Designing a nanobody against CcmA

The target was the cell shape determination protein CcmA from Chitinophagaceae.

Target sequence: MFKFKLKGSENQSPAISTSFIGAGAVFTGNLECQGDIRIDGTIKGNVRCMSKIVLGPEGVIEGDVFTREADIMGRVDGRVWTNELLYMRNNATVNGDILASKLMIDPTASFNGQCKMGANIVDLNTGNLSLALNG

Starting nanobody: EVQLVESGGGLVQPGGSLRLSCAASGFDSDNSVEAWYRQAPGKGRELVAGIIGGFFPRYADSVKGRFTISRDNAKNTLYLQMNSLRPEDTAVYYCAARPLRPGTFGGVVHWGQGTLVTVSS

Predicted complex (target, then binder):
Amino acid sequence: MFKFKLKGSENQSPAISTSFIGAGAVFTGNLECQGDIRIDGTIKGNVRCMSKIVLGPEGVIEGDVFTREADIMGRVDGRVWTNELLYMRNNATVNGDILASKLMIDPTASFNGQCKMGANIVDLNTGNLSLALNG
Amino acid sequence: EVQLVESGGGLVQPGGSLRLSCAASGFDSDNSVEAWYRQAPGKGRELVAGIIGGFFPRYADSVKGRFTISRDNAKNTLYLQMNSLRPEDTAVYYCAARPLRPGTFGGVVHWGQGTLVTVSS
């Protein structure tokens, strides 16, 4: 069967295909996605998502996470940056720095690193302040 | 060594377009915050546009809809496409980058030398 009436729908946003990495999978490399992604396996590399990442309880990311929104139930060994909400749910673990606009952490979650709240990471020009922070 | 070299500035009429380039070396753009700043005569340096990890663009309100920041990873070059230029866009434009230290959001900010953009009737 050809692609059919579906041509137009394939091209719709884009939307919004949800990607899925199943339990037991091990992927080495960097991932980029426009839509939501659910990760139940292991990623050895960075994950960059324009939408939402859900890391399942058995999921592991050995690398950095850059995303609009994240719902973390597994483990991240690396930095986590979210443009909006980061939710560390249940026994989630993040070993690395967090930068998030909003942060929710369940009492059973573990975080080891520095946390900064706000979306000003792109503002680099703090003049004297930048020198002081690096010195 | 981190180096940032801007080019593409010049004289343009109002309503015109320019594309600024920032050739970058000595750091991984995917692990950096990169931005364009500008400084008009007698004023402080202001953020124009920024991009995080080569992926998440941000814009000052005064340029939103007219300017586009982008990156060509193969050429390790940051761009600022400036359309519908106005006289108040006249400034020296600077490329800046903070390569992020592993596991953190810290790092030393590096600046280019600047490129002059003049928008004049």

All structures and outcomes here were computed rather than measured, with each change judged from a model's prediction of the interface.

The first candidate swapped T104→R in the nanobody's CDR3, and it ranked worse than the starting design, which remained the template. T104 had hydrogen-bonded through its backbone to the target's R79. With arginine there, the model could not place the nanobody reliably. A long, positive side chain may have been unwelcome beside another arginine.

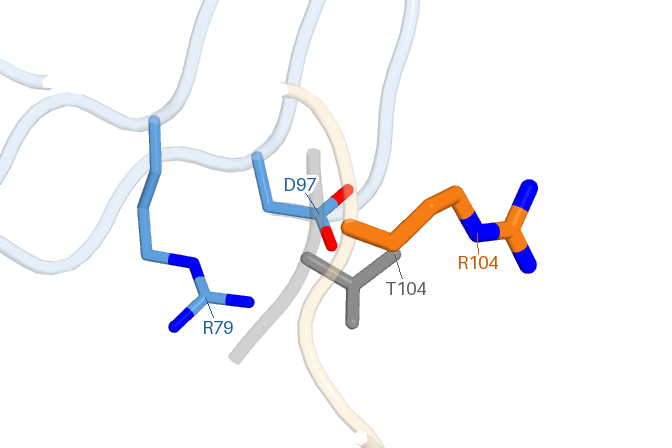
T104→R near the target's R79 and D97, with the old side chain in gray, the new one in orange and target residues in blue. Each close-up shows one of several predicted models, with close polar atoms joined by dashes; some don't hold up in repeat predictions, and the text doesn't count them.

R98→L, also in CDR3, was predicted to improve binding. The arginine had rested against the target's L124, and leucine reached both L124 and L129. The pose shifted, moving the nanobody's V33 from target L124 to L129, while framework residue Y37 traded a hydrogen bond with target D123 for one with the backbone of V122. A nonpolar side chain probably suited these leucines better than a charged one. This became the template.

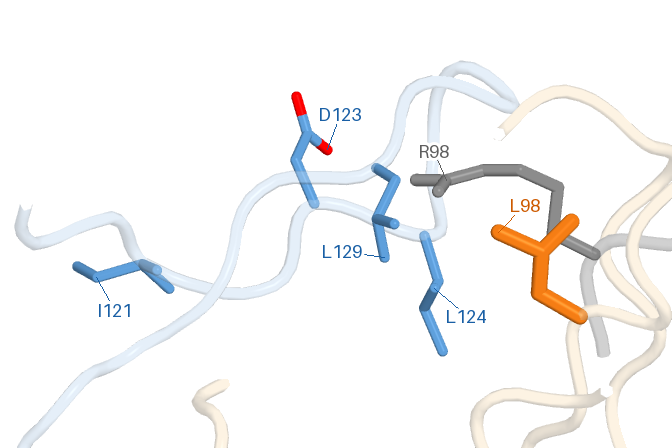
R98→L beside the target's I121, D123, L124 and L129.

With F55→R in CDR2, predicted affinity was far lower, and the swap was dropped. The phenylalanine had lain against the target's E32, R48, M50 and F66, whereas the arginine version had no dependable pose. Losing the ring and bringing a positive charge close to target R48 could both have contributed.

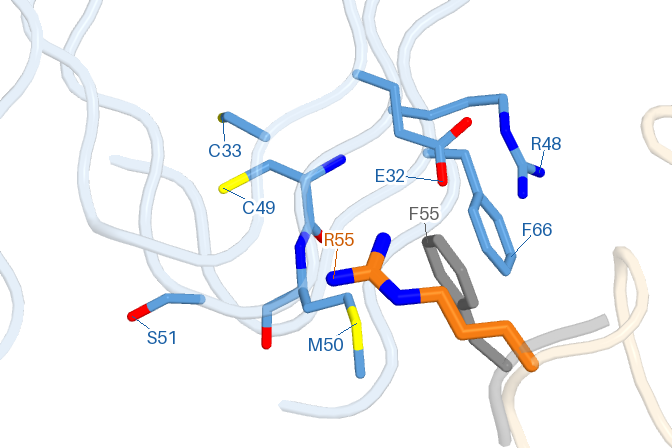
F55→R laid onto the template's pose, among target residues including E32, R48, M50 and F66.

Swapping R58→M in CDR2 left the ranking about the same, so the template stayed. Arginine had hydrogen-bonded to the target's N83 and the backbone of A132, and touched A132 and L133. In a shifted pose, methionine leaned on target L131 and L133. The hydrogen bonds were apparently dispensable, or the new nonpolar contact made up for them.

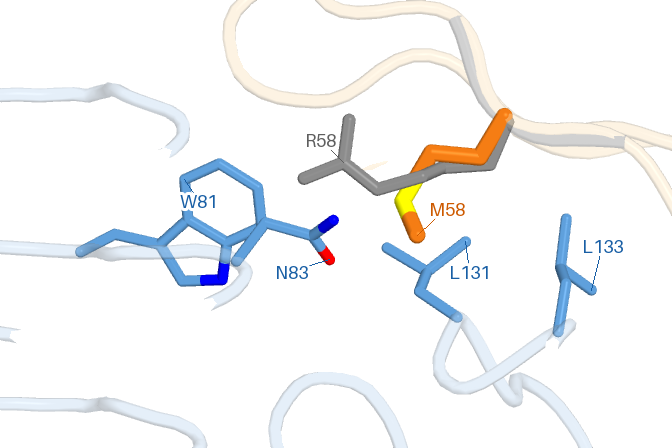
R58→M with the old nanobody laid onto the new pose, near the target's W81, N83, L131 and L133.

The pair G53→E/F105→N, spanning CDR2 and CDR3, was far less likely to bind, by the model, and was set aside. G53 had made a backbone hydrogen bond to the target's R48, and F105 had spread over target R79, V80, W81, D97, I98, L99 and L129. No trustworthy pose emerged afterward. A small, polar asparagine seems a poor match for that largely hydrophobic patch, but the glutamate may also have done harm.

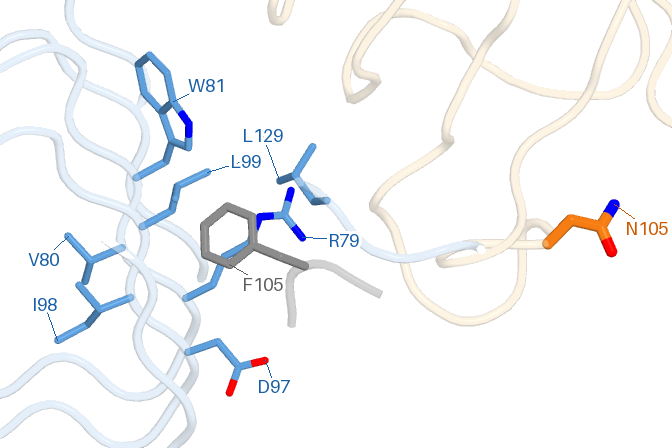
F105→N laid onto the template's pose, with target residues including R79, W81, I98 and L99.

G53→V on its own ranked better and became the template, keeping L98. Valine preserved the backbone hydrogen bond to the target's R48 and added packing against R48 and F66. As the pose adjusted, the nanobody's F56 reached target C49, and its F105 met target F66 while its I52 lost that contact. A compact hydrophobic side chain likely filled space that glycine had left empty.

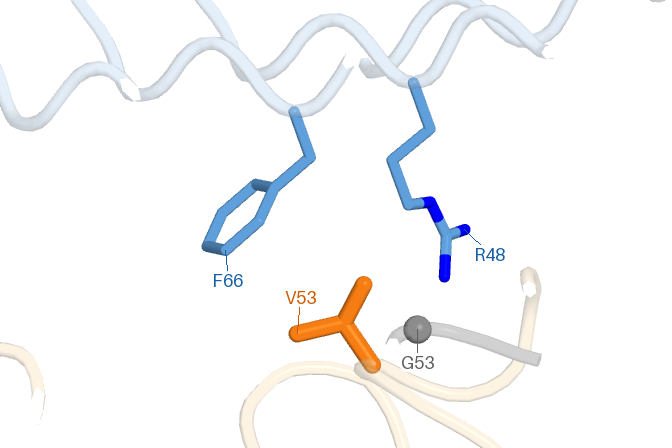
G53→V next to the target's R48 and F66.

T104→S made no appreciable difference to predicted binding and was not adopted. The pose moved, but serine made the same backbone hydrogen bond to the target's R79. Threonine's methyl group therefore seemed unimportant. Together with the arginine result, this suggested that a small, neutral residue was enough here.

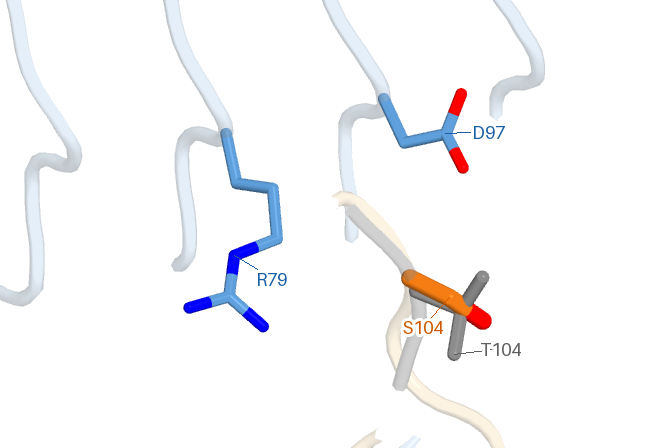
T104→S beside the target's R79 and D97.

In CDR1, D30→L was predicted to impair binding, and the template kept its aspartate. D30 had nestled against the target's R48 and formed a salt bridge with it. Leucine, in a shifted pose, offered R48 only a backbone hydrogen bond. The lost charge pairing was the likely cost.

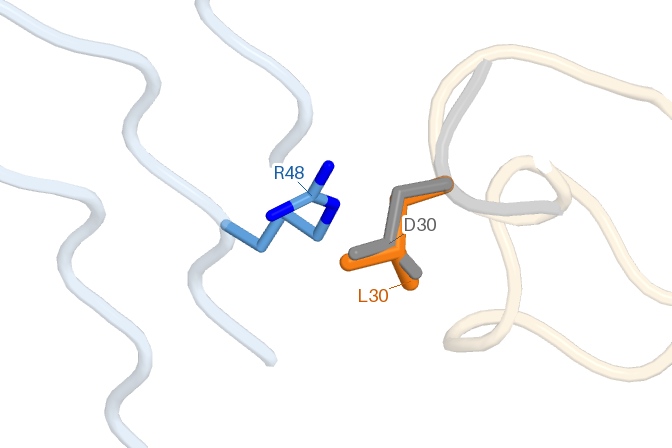
D30→L next to the target's R48.

F105→M ranked far worse and was discarded. Methionine still touched the target's F66, W81 and L99, but gave up the ring's contacts with R79, V80, D97 and I98. The pose shifted, and new contacts from the nanobody's L100 and R101 to target R79 did not compensate. Hydrophobicity alone seemed insufficient, with this patch favoring a broad, flat ring.

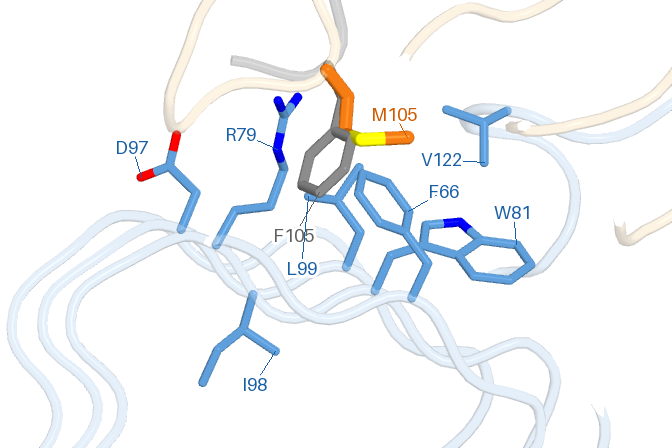
F105→M among target residues including F66, R79, W81, D97, I98 and L99.

The candidate with F55→K was predicted to bind far worse, leaving the template unchanged. F55 had covered the target's E32, R48, C49 and M50, and with lysine the model found no convincing arrangement. As with arginine, a flexible, positive chain appeared to be a poor substitute for the ring, despite the target's acidic E32 nearby.

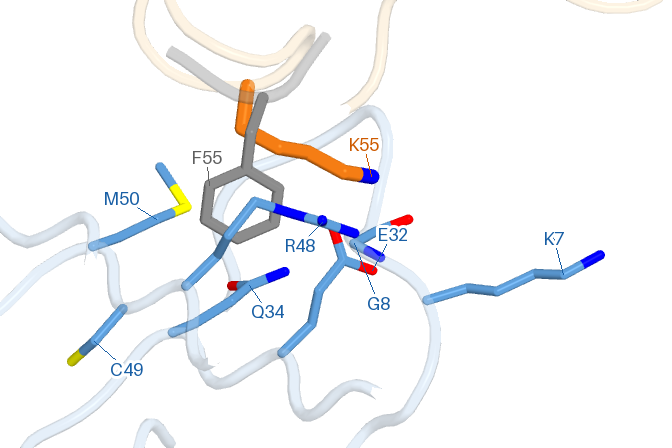
F55→K with target residues including E32, Q34, R48, C49 and M50.

For F55→Y/R58→M, predicted affinity was essentially unchanged, and neither swap was kept. Tyrosine held on to the target's E32, R48 and M50, lost C49 and added a hydrogen bond to Q34. R58 had engaged the target's tail, from L133 to G135, while methionine only grazed target W81 and N83. Since R58→M had been neutral on an earlier template, tyrosine was probably tolerated because it retained the ring.

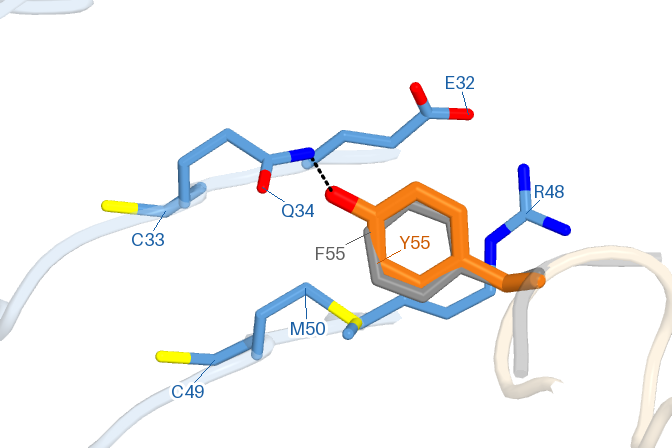
F55→Y near target residues including E32, Q34, R48 and M50.

R58→F/Y59→W, at neighboring CDR2 positions, was more likely to bind, by the model. In a shifted pose, phenylalanine settled on the target's V122, replacing arginine's contacts with the tail and its hydrogen bond to the L133 backbone. Y59 had merely brushed target N134, and tryptophan made no consistent target contact. Hydrophobic packing on V122 may have helped, though neither swap was tested alone. Both joined V53 and L98 in the new template.

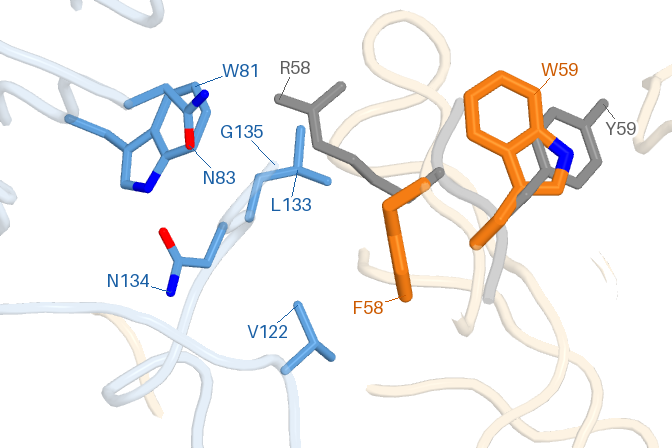
R58→F/Y59→W with the target's W81, N83, V122, L133, N134 and G135.

L100→A in CDR3 sharply lowered predicted affinity and was not carried forward. Leucine had only skimmed the target's F66, R79 and L129, yet the alanine version could not be positioned with confidence. Those light contacts did not explain so large a loss. Perhaps leucine supported the shape of the loop.

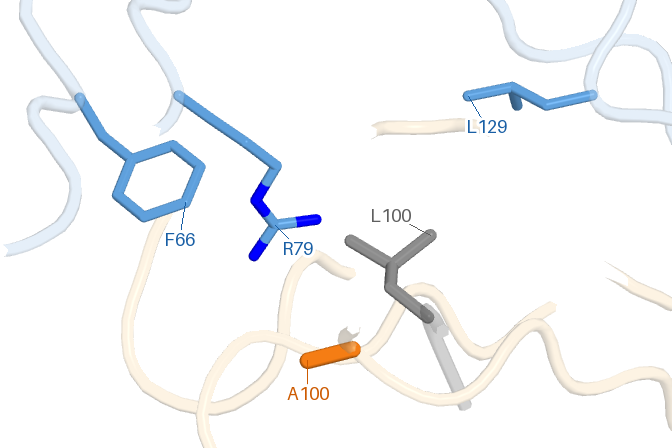
L100→A near the target's F66, R79 and L129.

Combining V53→P/V109→A gave a candidate that ranked far worse, so the template stood. V53 had touched the target's R48 and F66 and made a backbone hydrogen bond to R48, while V109 in CDR3 had sat against target L124 and G127. The new pose was too uncertain to interpret. Proline restricts the backbone and lacks an amide hydrogen, and alanine offers less surface than valine, so either could have been responsible.

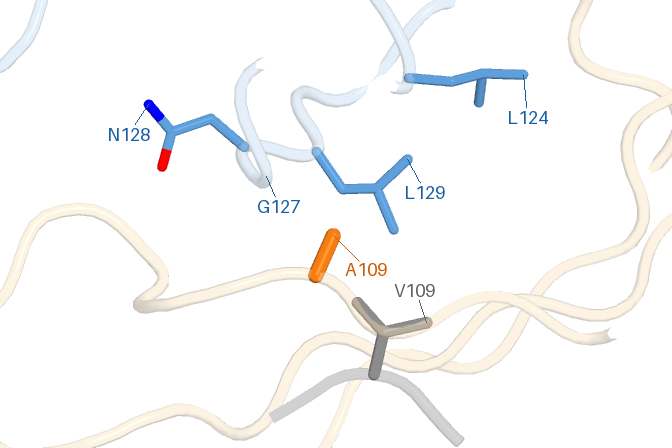
V109→A beside the target's L124, G127, N128 and L129.

The CDR2 swaps F55→W/F56→I were predicted to impair binding severely and were rejected. Tryptophan kept the contacts with the target's E32, R48, C49 and M50, reached C33, and hydrogen-bonded to the backbones of C33 and R48. Isoleucine retained target C49, F66 and T67 but lost M50 and W81. Removing the ring at 56 may have outweighed the gains at 55, or tryptophan may have been too bulky; the pair could not separate these possibilities.

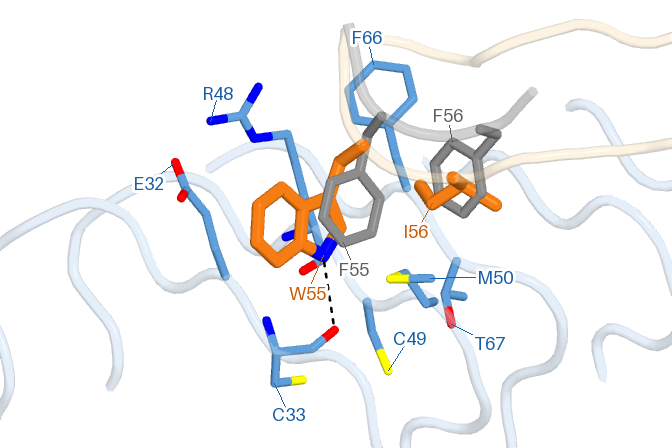
F55→W/F56→I among the target's E32, C33, R48, C49, M50, F66 and T67.

The best design overall carried G53→V/R58→F/Y59→W/R98→L. It ranked far better than the starting nanobody, and its interface was predicted with confidence.

Final nanobody: EVQLVESGGGLVQPGGSLRLSCAASGFDSDNSVEAWYRQAPGKGRELVAGIIVGFFPFWADSVKGRFTISRDNAKNTLYLQMNSLRPEDTAVYYCAALPLRPGTFGGVVHWGQGTLVTVSS

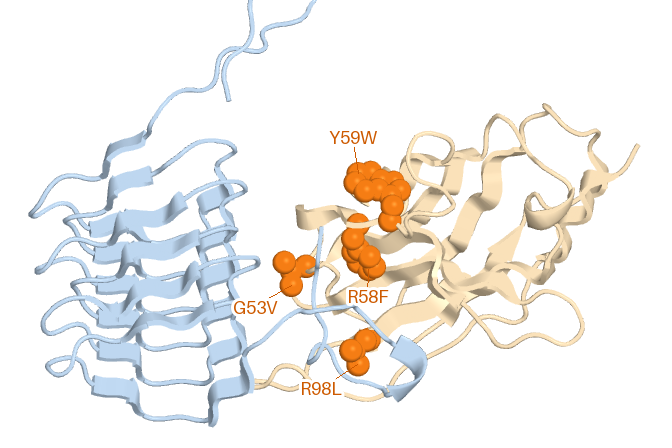
The whole final complex, with the target in pale blue, the nanobody in pale orange and the side chains changed from the start as orange spheres.

Against this target, the predictions favored aromatic rings at the heart of the interface. The nanobody's F105 covered the patch around target W81, I98 and L99, where methionine fell well short. Position 55 suited phenylalanine, and probably tyrosine, over target R48 and M50, while the neighboring F56 stretched from target M50 to W81. Around these rings, the model preferred valine at 53 against target F66, leucine at 98 against target L124, and aspartate at 30 to pair with target R48. It also favored keeping leucine at 100 and a small, neutral residue at 104. Position 58 was more forgiving, and the gain with F58 was seen only alongside W59.

The changes to avoid, by these predictions, were positive side chains at nanobody positions 55 and 104, removing the ring at 105, losing the negative charge at 30 and trimming L100 to alanine. Glutamate or proline at 53, tryptophan at 55, isoleucine at 56 and alanine at 109 also deserved caution, although each was tried only as half of a pair.